Engineer: The target is a Gemmatimonadota protein with a ribosomal protein eL8/eL30/eS12/Gadd45 domain: MKKVLSLIGLGYRAGNVSIGVERVRDDLRAGRTYCVVVAEDASTRAHDKAVRLAIARGIPVIRGPSAQVLGAELGKPPVMVVGMRDRGLTDGILSLELEAVRR

The starting binder is a nanobody: QVQLVESGGGSVQAGGSLRLSCAASGRTEDTLYYAWFRQAPGKERENVAVIFRISGSTYYAESVKGRFTISRDNAKNTVYLQMNSLKPEDTAVYYCAAYVVYKDSSGRPRFDAYWGQGTQVTVSS

Predicted structure:
Amino acid sequence: MKKVLSLIGLGYRAGNVSIGVERVRDDLRAGRTYCVVVAEDASTRAHDKAVRLAIARGIPVIRGPSAQVLGAELGKPPVMVVGMRDRGLTDGILSLELEAVRR
Amino acid sequence: QVQLVESGGGSVQAGGSLRLSCAASGRTEDTLYYAWFRQAPGKERENVAVIFRISGSTYYAESVKGRFTISRDNAKNTVYLQMNSLKPEDTAVYYCAAYVVYKDSSGRPRFDAYWGQGTQVTVSS
């Protein structure tokens, strides 16, 4: 989890992270999103609008920490969902997830 | 490579219940989450429910929340969809999907979905 957060933070500083439900949906529809990270306590609205769209489009969904922790990494109030717009960062996140699901 | 076989579909009257099963085999340890989708005639396939394999977290389409329950039996590698208070609008072919991460031969991470063949659910008024 901390390693995934670090990759999100790196992506954010590089301008490669969509923040919040509406931006994530826009980027998913535009084909700019390589994965979605969803807060463990994300609202029903976030799930209906962003997560289910990602699943419908075959875009990986990764469970993140709480919205408060995710927001703190980005220097923001609680964040329910982010989208990663960079393939290399997504590859890093997916490699970490593969390790996690096998343990 | 994950193989999925759905069962439990059939016909019921409105207000009735059905339980769908999705038996998963193959390399199931690389699965991030499972989902149920449905497709009614002339409509796009829609996600109905999701369950994450490790955390057990579940998510539902608003149209089925409170009526449908997704669950998983880890020992049997089987995912279920309990459908209660069925309505004619629930009539569709229901598909199970597994979403997996694996490394290809060059060591690069890949993300794929595997689908079952579907099972028909018909709800008459």

How does it sit?

Analyst: Numbering each chain sequentially, binder Phe37, Val50 and Tyr99 gather around target Ile55, on a helix. Binder Tyr33 and Phe52 meet a target strand at Val61, while CDR3 reaches the target's helical Asp91, Leu94 and Leu98. Every structure and outcome here comes from computation, with no laboratory measurement behind it.

Engineer: What happens to binding with valine in place of Thr31 and tryptophan in place of Phe52?

Analyst: It probably improves. In CDR2, Trp52 still lies against target Val61 and Arg63 and adds a hydrogen bond to the Val61 backbone, which phenylalanine's ring cannot donate. Position 31 only grazes target Val101 either way. Tryptophan looks the likelier contributor, but the mutations come together, and both carry forward.

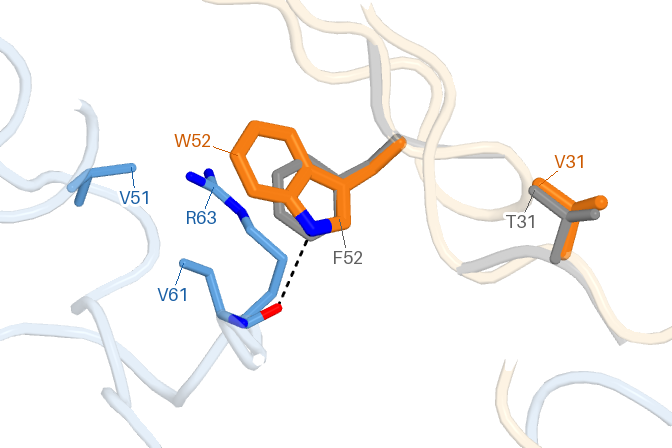
Tryptophan replaces Phe52 and valine replaces Thr31, with old side chains gray, new ones orange, and target Val51, Val61 and Arg63 blue. Each close-up shows one of several predicted models, with close polar atoms joined by dashes; the description keeps to bonds found in a majority of the models.

Engineer: Are asparagine in place of Asp30 and alanine in place of Ser57 expected to increase affinity?

Analyst: Yes, an increase is expected. In CDR1, Asn30 trades a salt bridge with target Arg102 for a hydrogen bond. In CDR2, Ala57 rests against target Arg63, where serine made a hydrogen bond. These contacts don't readily explain the gain. Both mutations are kept.

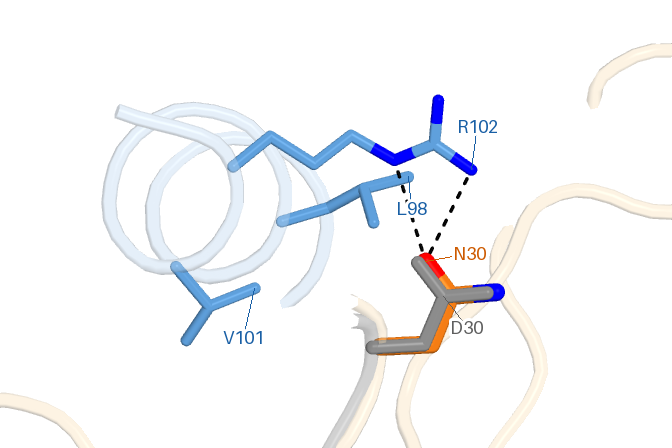
Asparagine replaces Asp30, shown with target Leu98, Val101 and Arg102.

Engineer: What's the verdict on proline in place of Leu32 and arginine in place of Pro109?

Analyst: Unfavourable, with far weaker predicted binding than the best design so far. Leu32 in CDR1 only brushes the target, while Pro109 in CDR3 sits against target Asp91 and Leu94. The mutant cannot be placed reliably, so its contacts are unknown. Adding or removing proline could reshape either loop.

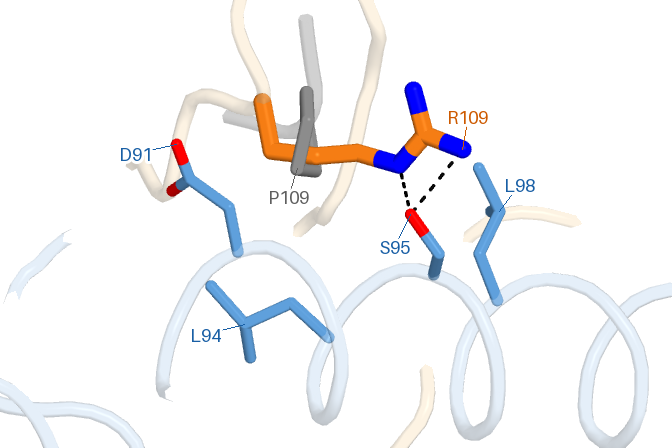
Arginine replaces Pro109, shown with target Asp91, Leu94, Ser95 and Leu98.

Engineer: What happens with arginine in place of both Ser55 and Pro109?

Analyst: Binding probably deteriorates sharply. Position 55 in CDR2 loses its faint touch on target Arg63. Arg109 keeps proline's partners and hydrogen-bonds to target Ser95, but binder Arg108 loses its salt bridge to target Asp91, and binder Lys103 leaves target Leu98. Proline's rigidity may hold those neighbours in position.

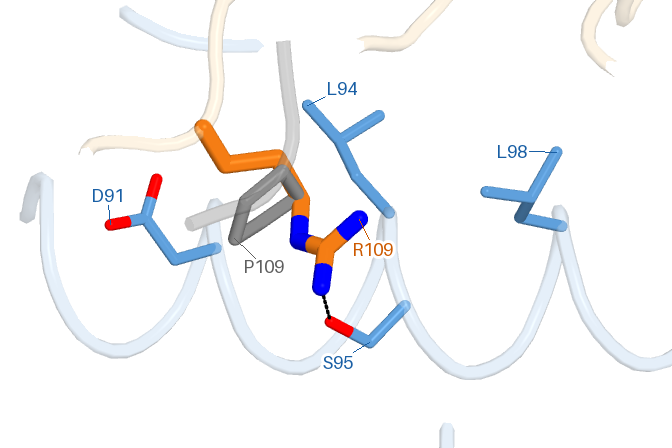
Arginine replaces Pro109 beside target Asp91, Leu94, Ser95 and Leu98.

Engineer: Should methionine in place of Arg27 and lysine in place of Pro109 raise affinity?

Analyst: No, a large decrease is expected. Met27 removes a CDR1 positive charge near target Arg102 but finds no lasting contact. Lys109 shifts from target Asp91 and Leu94 to Ser95 and Leu98. The same contacts of binder Arg108 and Lys103 vanish again, suggesting a disturbed CDR3.

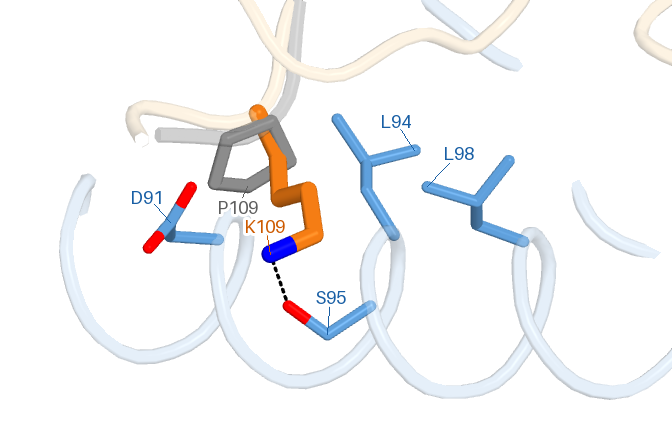
Lysine replaces Pro109 near target Asp91, Leu94, Ser95 and Leu98.

Engineer: What's the verdict on valine in place of both Arg53 and Ala113?

Analyst: Favourable: predicted binding improves. Val53 in CDR2 gives up a hydrogen bond to the backbone of target Val101, and Val113 in CDR3 just reaches target Gly58. The benefit may be indirect, since binder Leu32 settles against target Glu97 and Val101, and binder Phe37 against target Ala56. Both mutations join the best design so far.

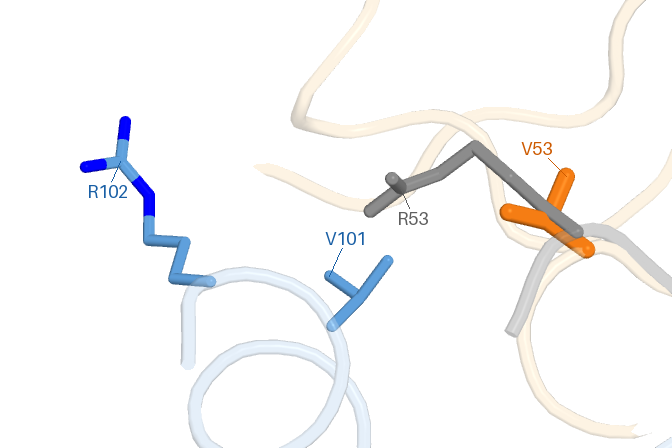
Valine replaces Arg53, shown with target Val101 and Arg102.

Engineer: How does binding respond to valine in place of Tyr33 and asparagine in place of Tyr59?

Analyst: It probably deteriorates greatly. Val33 in CDR1 loses tyrosine's hydrogen bond to the backbone of target Val61 and most of the packing there. Asn59 in CDR2 keeps target His47 but hydrogen-bonds to Arg52 instead of Asp48. Losing either ring could be costly.

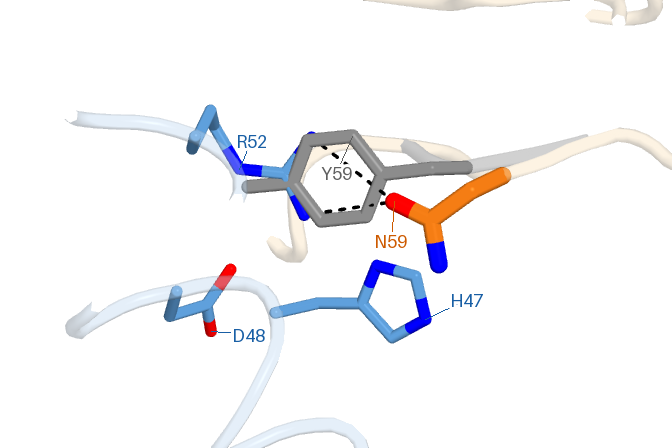
Asparagine replaces Tyr59 beside target His47, Asp48 and Arg52.

Engineer: Is higher affinity expected from tryptophan in place of Tyr99 and serine in place of Phe111?

Analyst: No, a steep drop is expected. Trp99 touches target Ile55 and Pro60 but lacks tyrosine's hydrogen bond to the Ile55 backbone. Ser111 keeps target Pro60 but loses Leu94, plausibly because a small polar group cannot span that hydrophobic surface. Either CDR3 mutation may be responsible.

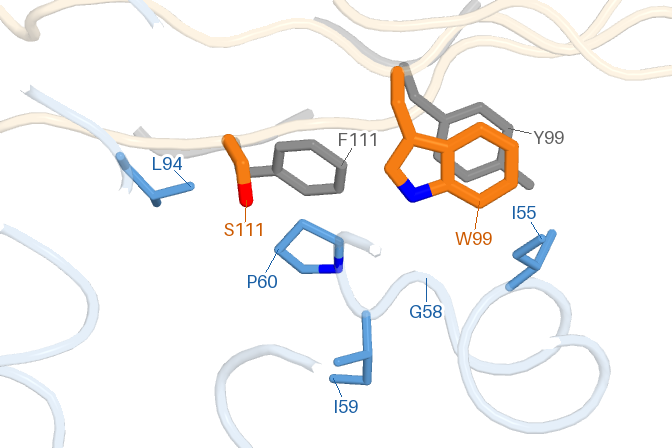
Tryptophan replaces Tyr99 and serine replaces Phe111, with target Ile55, Pro60 and Leu94.

Engineer: What's the verdict on tyrosine in place of Asn30 and isoleucine in place of Tyr59?

Analyst: Neutral, with predicted binding about unchanged. Tyr30 exchanges a hydrogen bond to target Arg102 for packing against it and Leu98. Ile59 loses the bond to target Asp48 but covers His47, Val51 and Arg52. New packing may offset lost polar contacts. Neither mutation is kept.

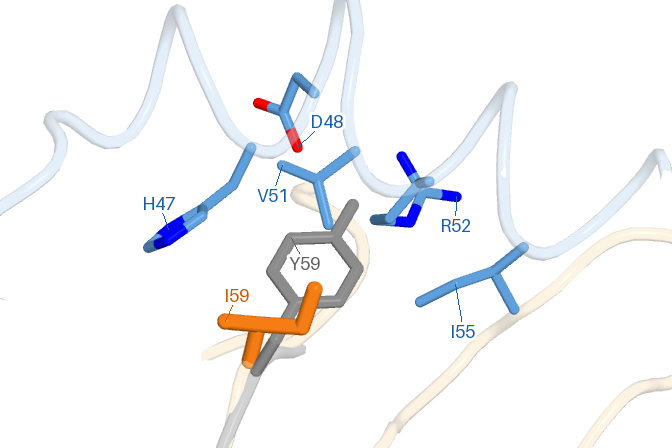
Isoleucine replaces Tyr59 near target His47, Asp48, Val51 and Arg52.

Engineer: What happens when alanine in place of Arg27 accompanies isoleucine in place of Tyr59?

Analyst: Binding probably stays level, so the best design so far stands. Ala27 removes the like charge near target Arg102, which now pairs with binder Glu29. Ile59 again holds target His47 and Arg52 without bonding to Asp48, suggesting that hydrophobic bulk can serve here.

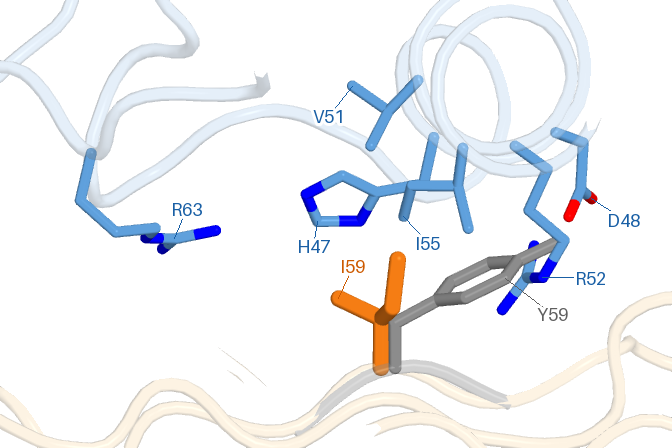
Isoleucine replaces Tyr59, shown with target His47, Asp48, Arg52 and Arg63.

Engineer: Should glutamine in place of both Trp52 and Ser55 increase affinity?

Analyst: No, a large decrease is expected. Both glutamines lie against target Arg63, which Ser55 only skims, but position 52 loses its packing and backbone hydrogen bond at target Val61. A flexible polar chain seems a poor substitute for the broad ring, though its effect isn't isolated.

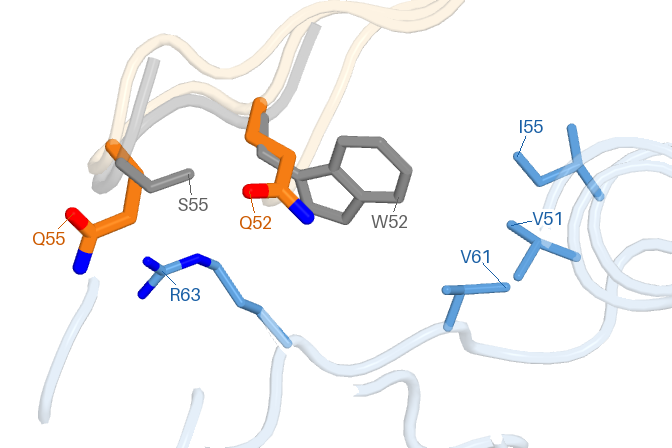
Glutamines replace Trp52 and Ser55, with target Val51, Ile55, Val61 and Arg63.

Engineer: And the verdict on threonine in place of Ile54 and asparagine in place of Lys103?

Analyst: Neutral: modelled binding is much the same, and neither is kept. In CDR2, Thr54 gives up most of isoleucine's contact with target Ala100 and Val101. In CDR3, Asn103 meets target Leu98 as lysine does. Both positions appear tolerant.

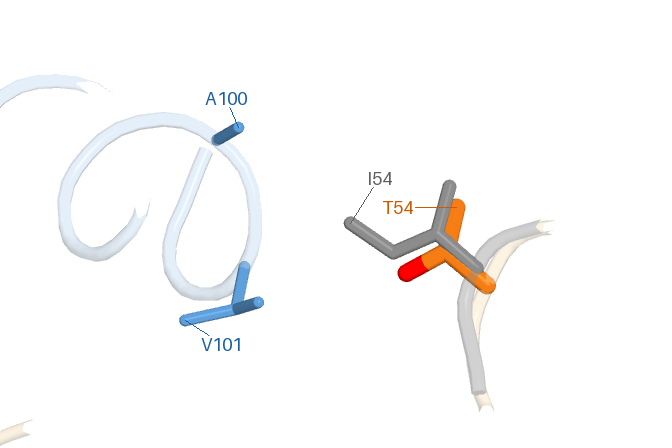
Threonine replaces Ile54 near target Ala100 and Val101.

Engineer: What happens with isoleucine in place of Tyr33 and aspartate in place of Pro109?

Analyst: Binding probably deteriorates severely. No trustworthy bound arrangement emerges, so explanations are tentative. Isoleucine's side chain cannot make tyrosine's hydrogen bond to target Val61, and aspartate would bring negative charge near target Asp91 while removing proline's constraint on the loop.

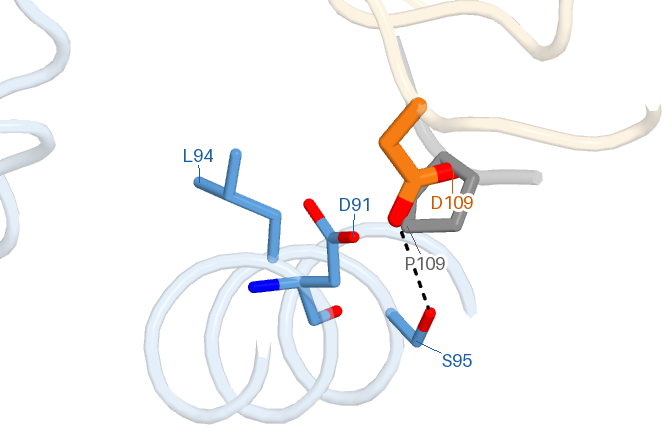
Aspartate replaces Pro109, shown with target Asp91, Leu94 and Ser95.

Engineer: Are valine in place of Tyr102 and tyrosine in place of Pro109 expected to raise affinity?

Analyst: No, a decrease is expected. Val102 loses a glancing contact with target Leu98. Tyr109 retains target Asp91 and Leu94 and adds Ser95, yet binder Lys103 and Phe111 come off target Leu98 and Leu94 respectively. The larger ring may rearrange CDR3.

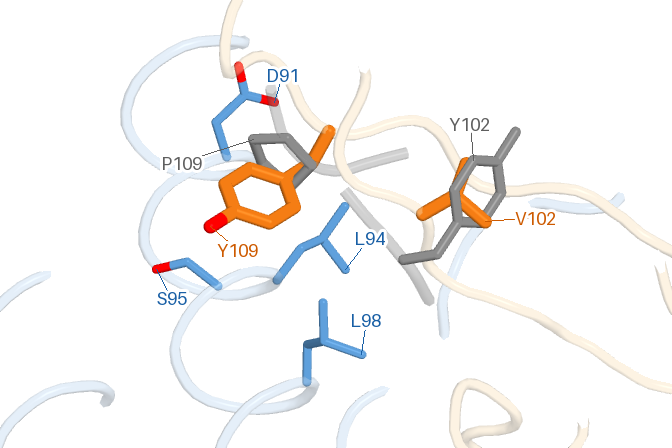
Tyrosine replaces Pro109 and valine replaces Tyr102, with target Asp91, Leu94, Ser95 and Leu98.

Engineer: What's the verdict on phenylalanine in place of Trp52 and serine in place of Ala57?

Analyst: Unfavourable, with weaker predicted binding. Both mutations restore starting residues. Ser57 regains its hydrogen bond to target Arg63, while Phe52 touches target Val61 but loses the backbone bond and the Arg63 packing. That fits a preference for tryptophan, although position 57 may contribute.

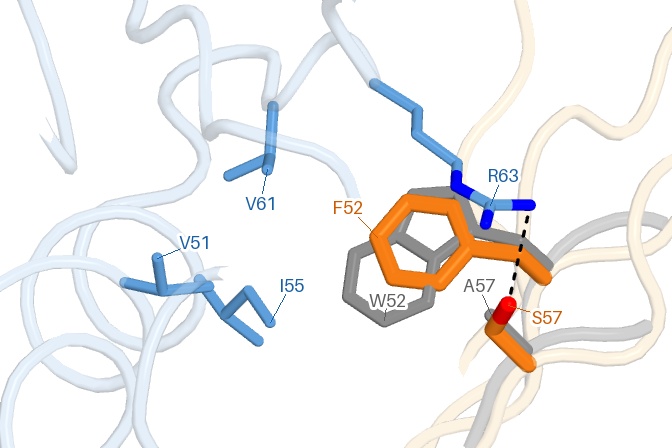
Phenylalanine replaces Trp52 and serine replaces Ala57, with target Val51, Ile55, Val61 and Arg63.

Engineer: How does binding change with aspartate in place of Tyr59 and leucine in place of Tyr99?

Analyst: It probably deteriorates. Asp59 forms a salt bridge with target Arg52 but sits near the target's negative Asp48. Leu99 leaves target Ile55 for Ile59 and Pro60, losing its hydrogen bond, and binder Tyr33 loses its bond to target Val61. Repulsion and lost backbone bonds may outweigh the new bridge.

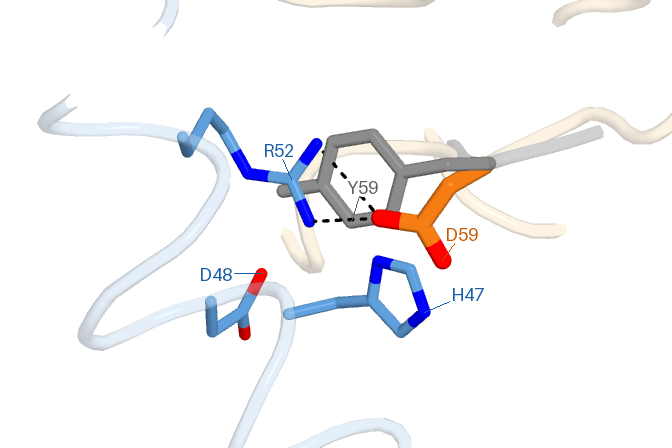
Aspartate replaces Tyr59 beside target His47, Asp48 and Arg52.

Engineer: Should alanine in place of Arg27 and tryptophan in place of Tyr33 increase affinity?

Analyst: No, a large fall is expected. Trp33 still bonds to the backbone of target Val61 but no longer packs there, and framework contacts with target Arg52, Ile55 and Ala56 thin out. Ala27, which makes no stable contact, also appears in a neutral mutant, so tryptophan's bulk is the likelier cause.

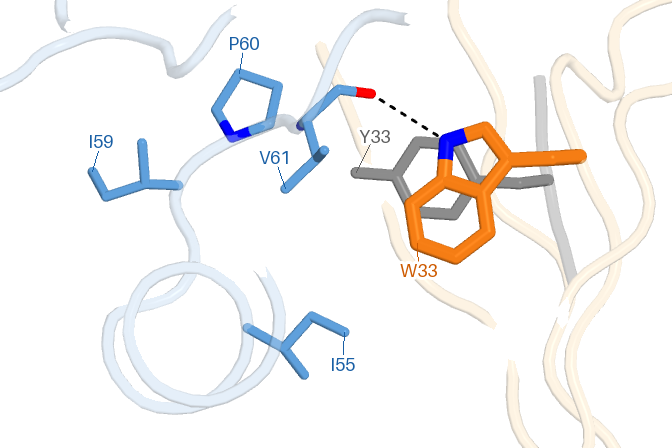
Tryptophan replaces Tyr33 near target Ile55, Ile59, Pro60 and Val61.

Engineer: What's the verdict on glycine in place of Tyr33 and glutamine in place of Tyr59?

Analyst: Unfavourable, with far weaker predicted binding. The mutant's placement is too uncertain to read contacts from. Glycine removes the side chain that engages target Val61, and glutamine replaces the ring against target His47 and Arg52, so both patches may suffer.

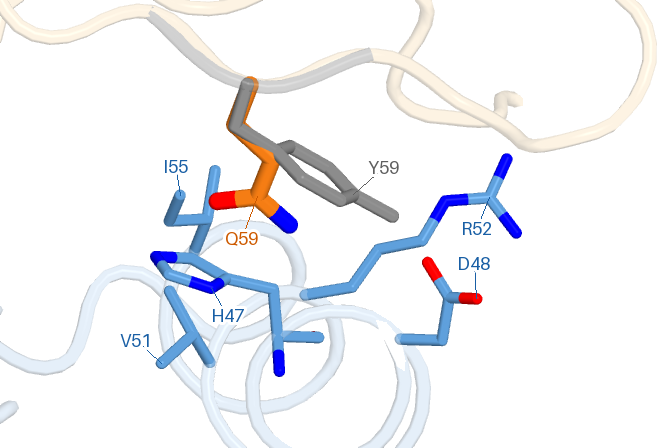
Glutamine replaces Tyr59, laid onto the earlier design's pose, with target His47, Asp48, Val51 and Arg52.

Engineer: Which design comes out best overall?

Analyst: The one carrying Asn30, Val31, Trp52, Val53, Ala57 and Val113. It has a confidently modelled interface and is predicted to bind far better than the start: QVQLVESGGGSVQAGGSLRLSCAASGRTENVLYYAWFRQAPGKERENVAVIWVISGATYYAESVKGRFTISRDNAKNTVYLQMNSLKPEDTAVYYCAAYVVYKDSSGRPRFDVYWGQGTQVTVSS

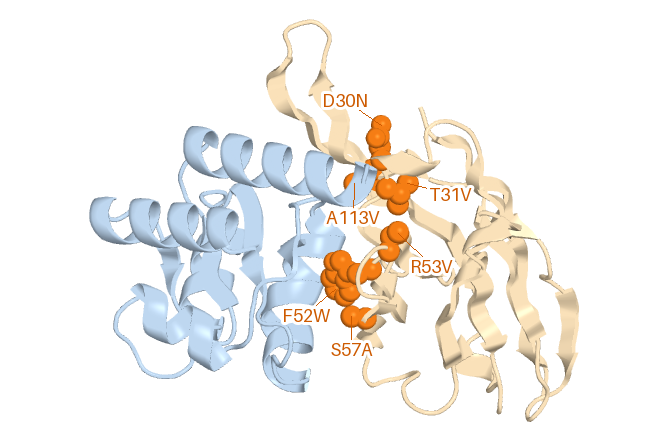
The final complex, with the target pale blue, the binder pale orange and side chains that differ from the start as orange spheres.

Engineer: So what does this target want from a binder?

Analyst: The predictions favour aromatic side chains that both pack and hydrogen-bond to its backbone: binder Tyr33 and Trp52 at target Val61, and binder Tyr99 at target Ile55. They also favour binder Pro109 and Phe111 against target Leu94, and tyrosine or isoleucine at binder position 59, against target His47 and Arg52. Binder positions 27, 30, 54 and 103 look more forgiving.

Because the mutations come in pairs, these preferences are inferences. Still, every mutant replacing Tyr33 or Pro109 is predicted to bind more weakly, even when it adds contacts. The predictions argue against changing those two, against shrinking Trp52 or Phe111, against giving up the hydroxyl of Tyr99, and against smaller polar or acidic side chains at position 59.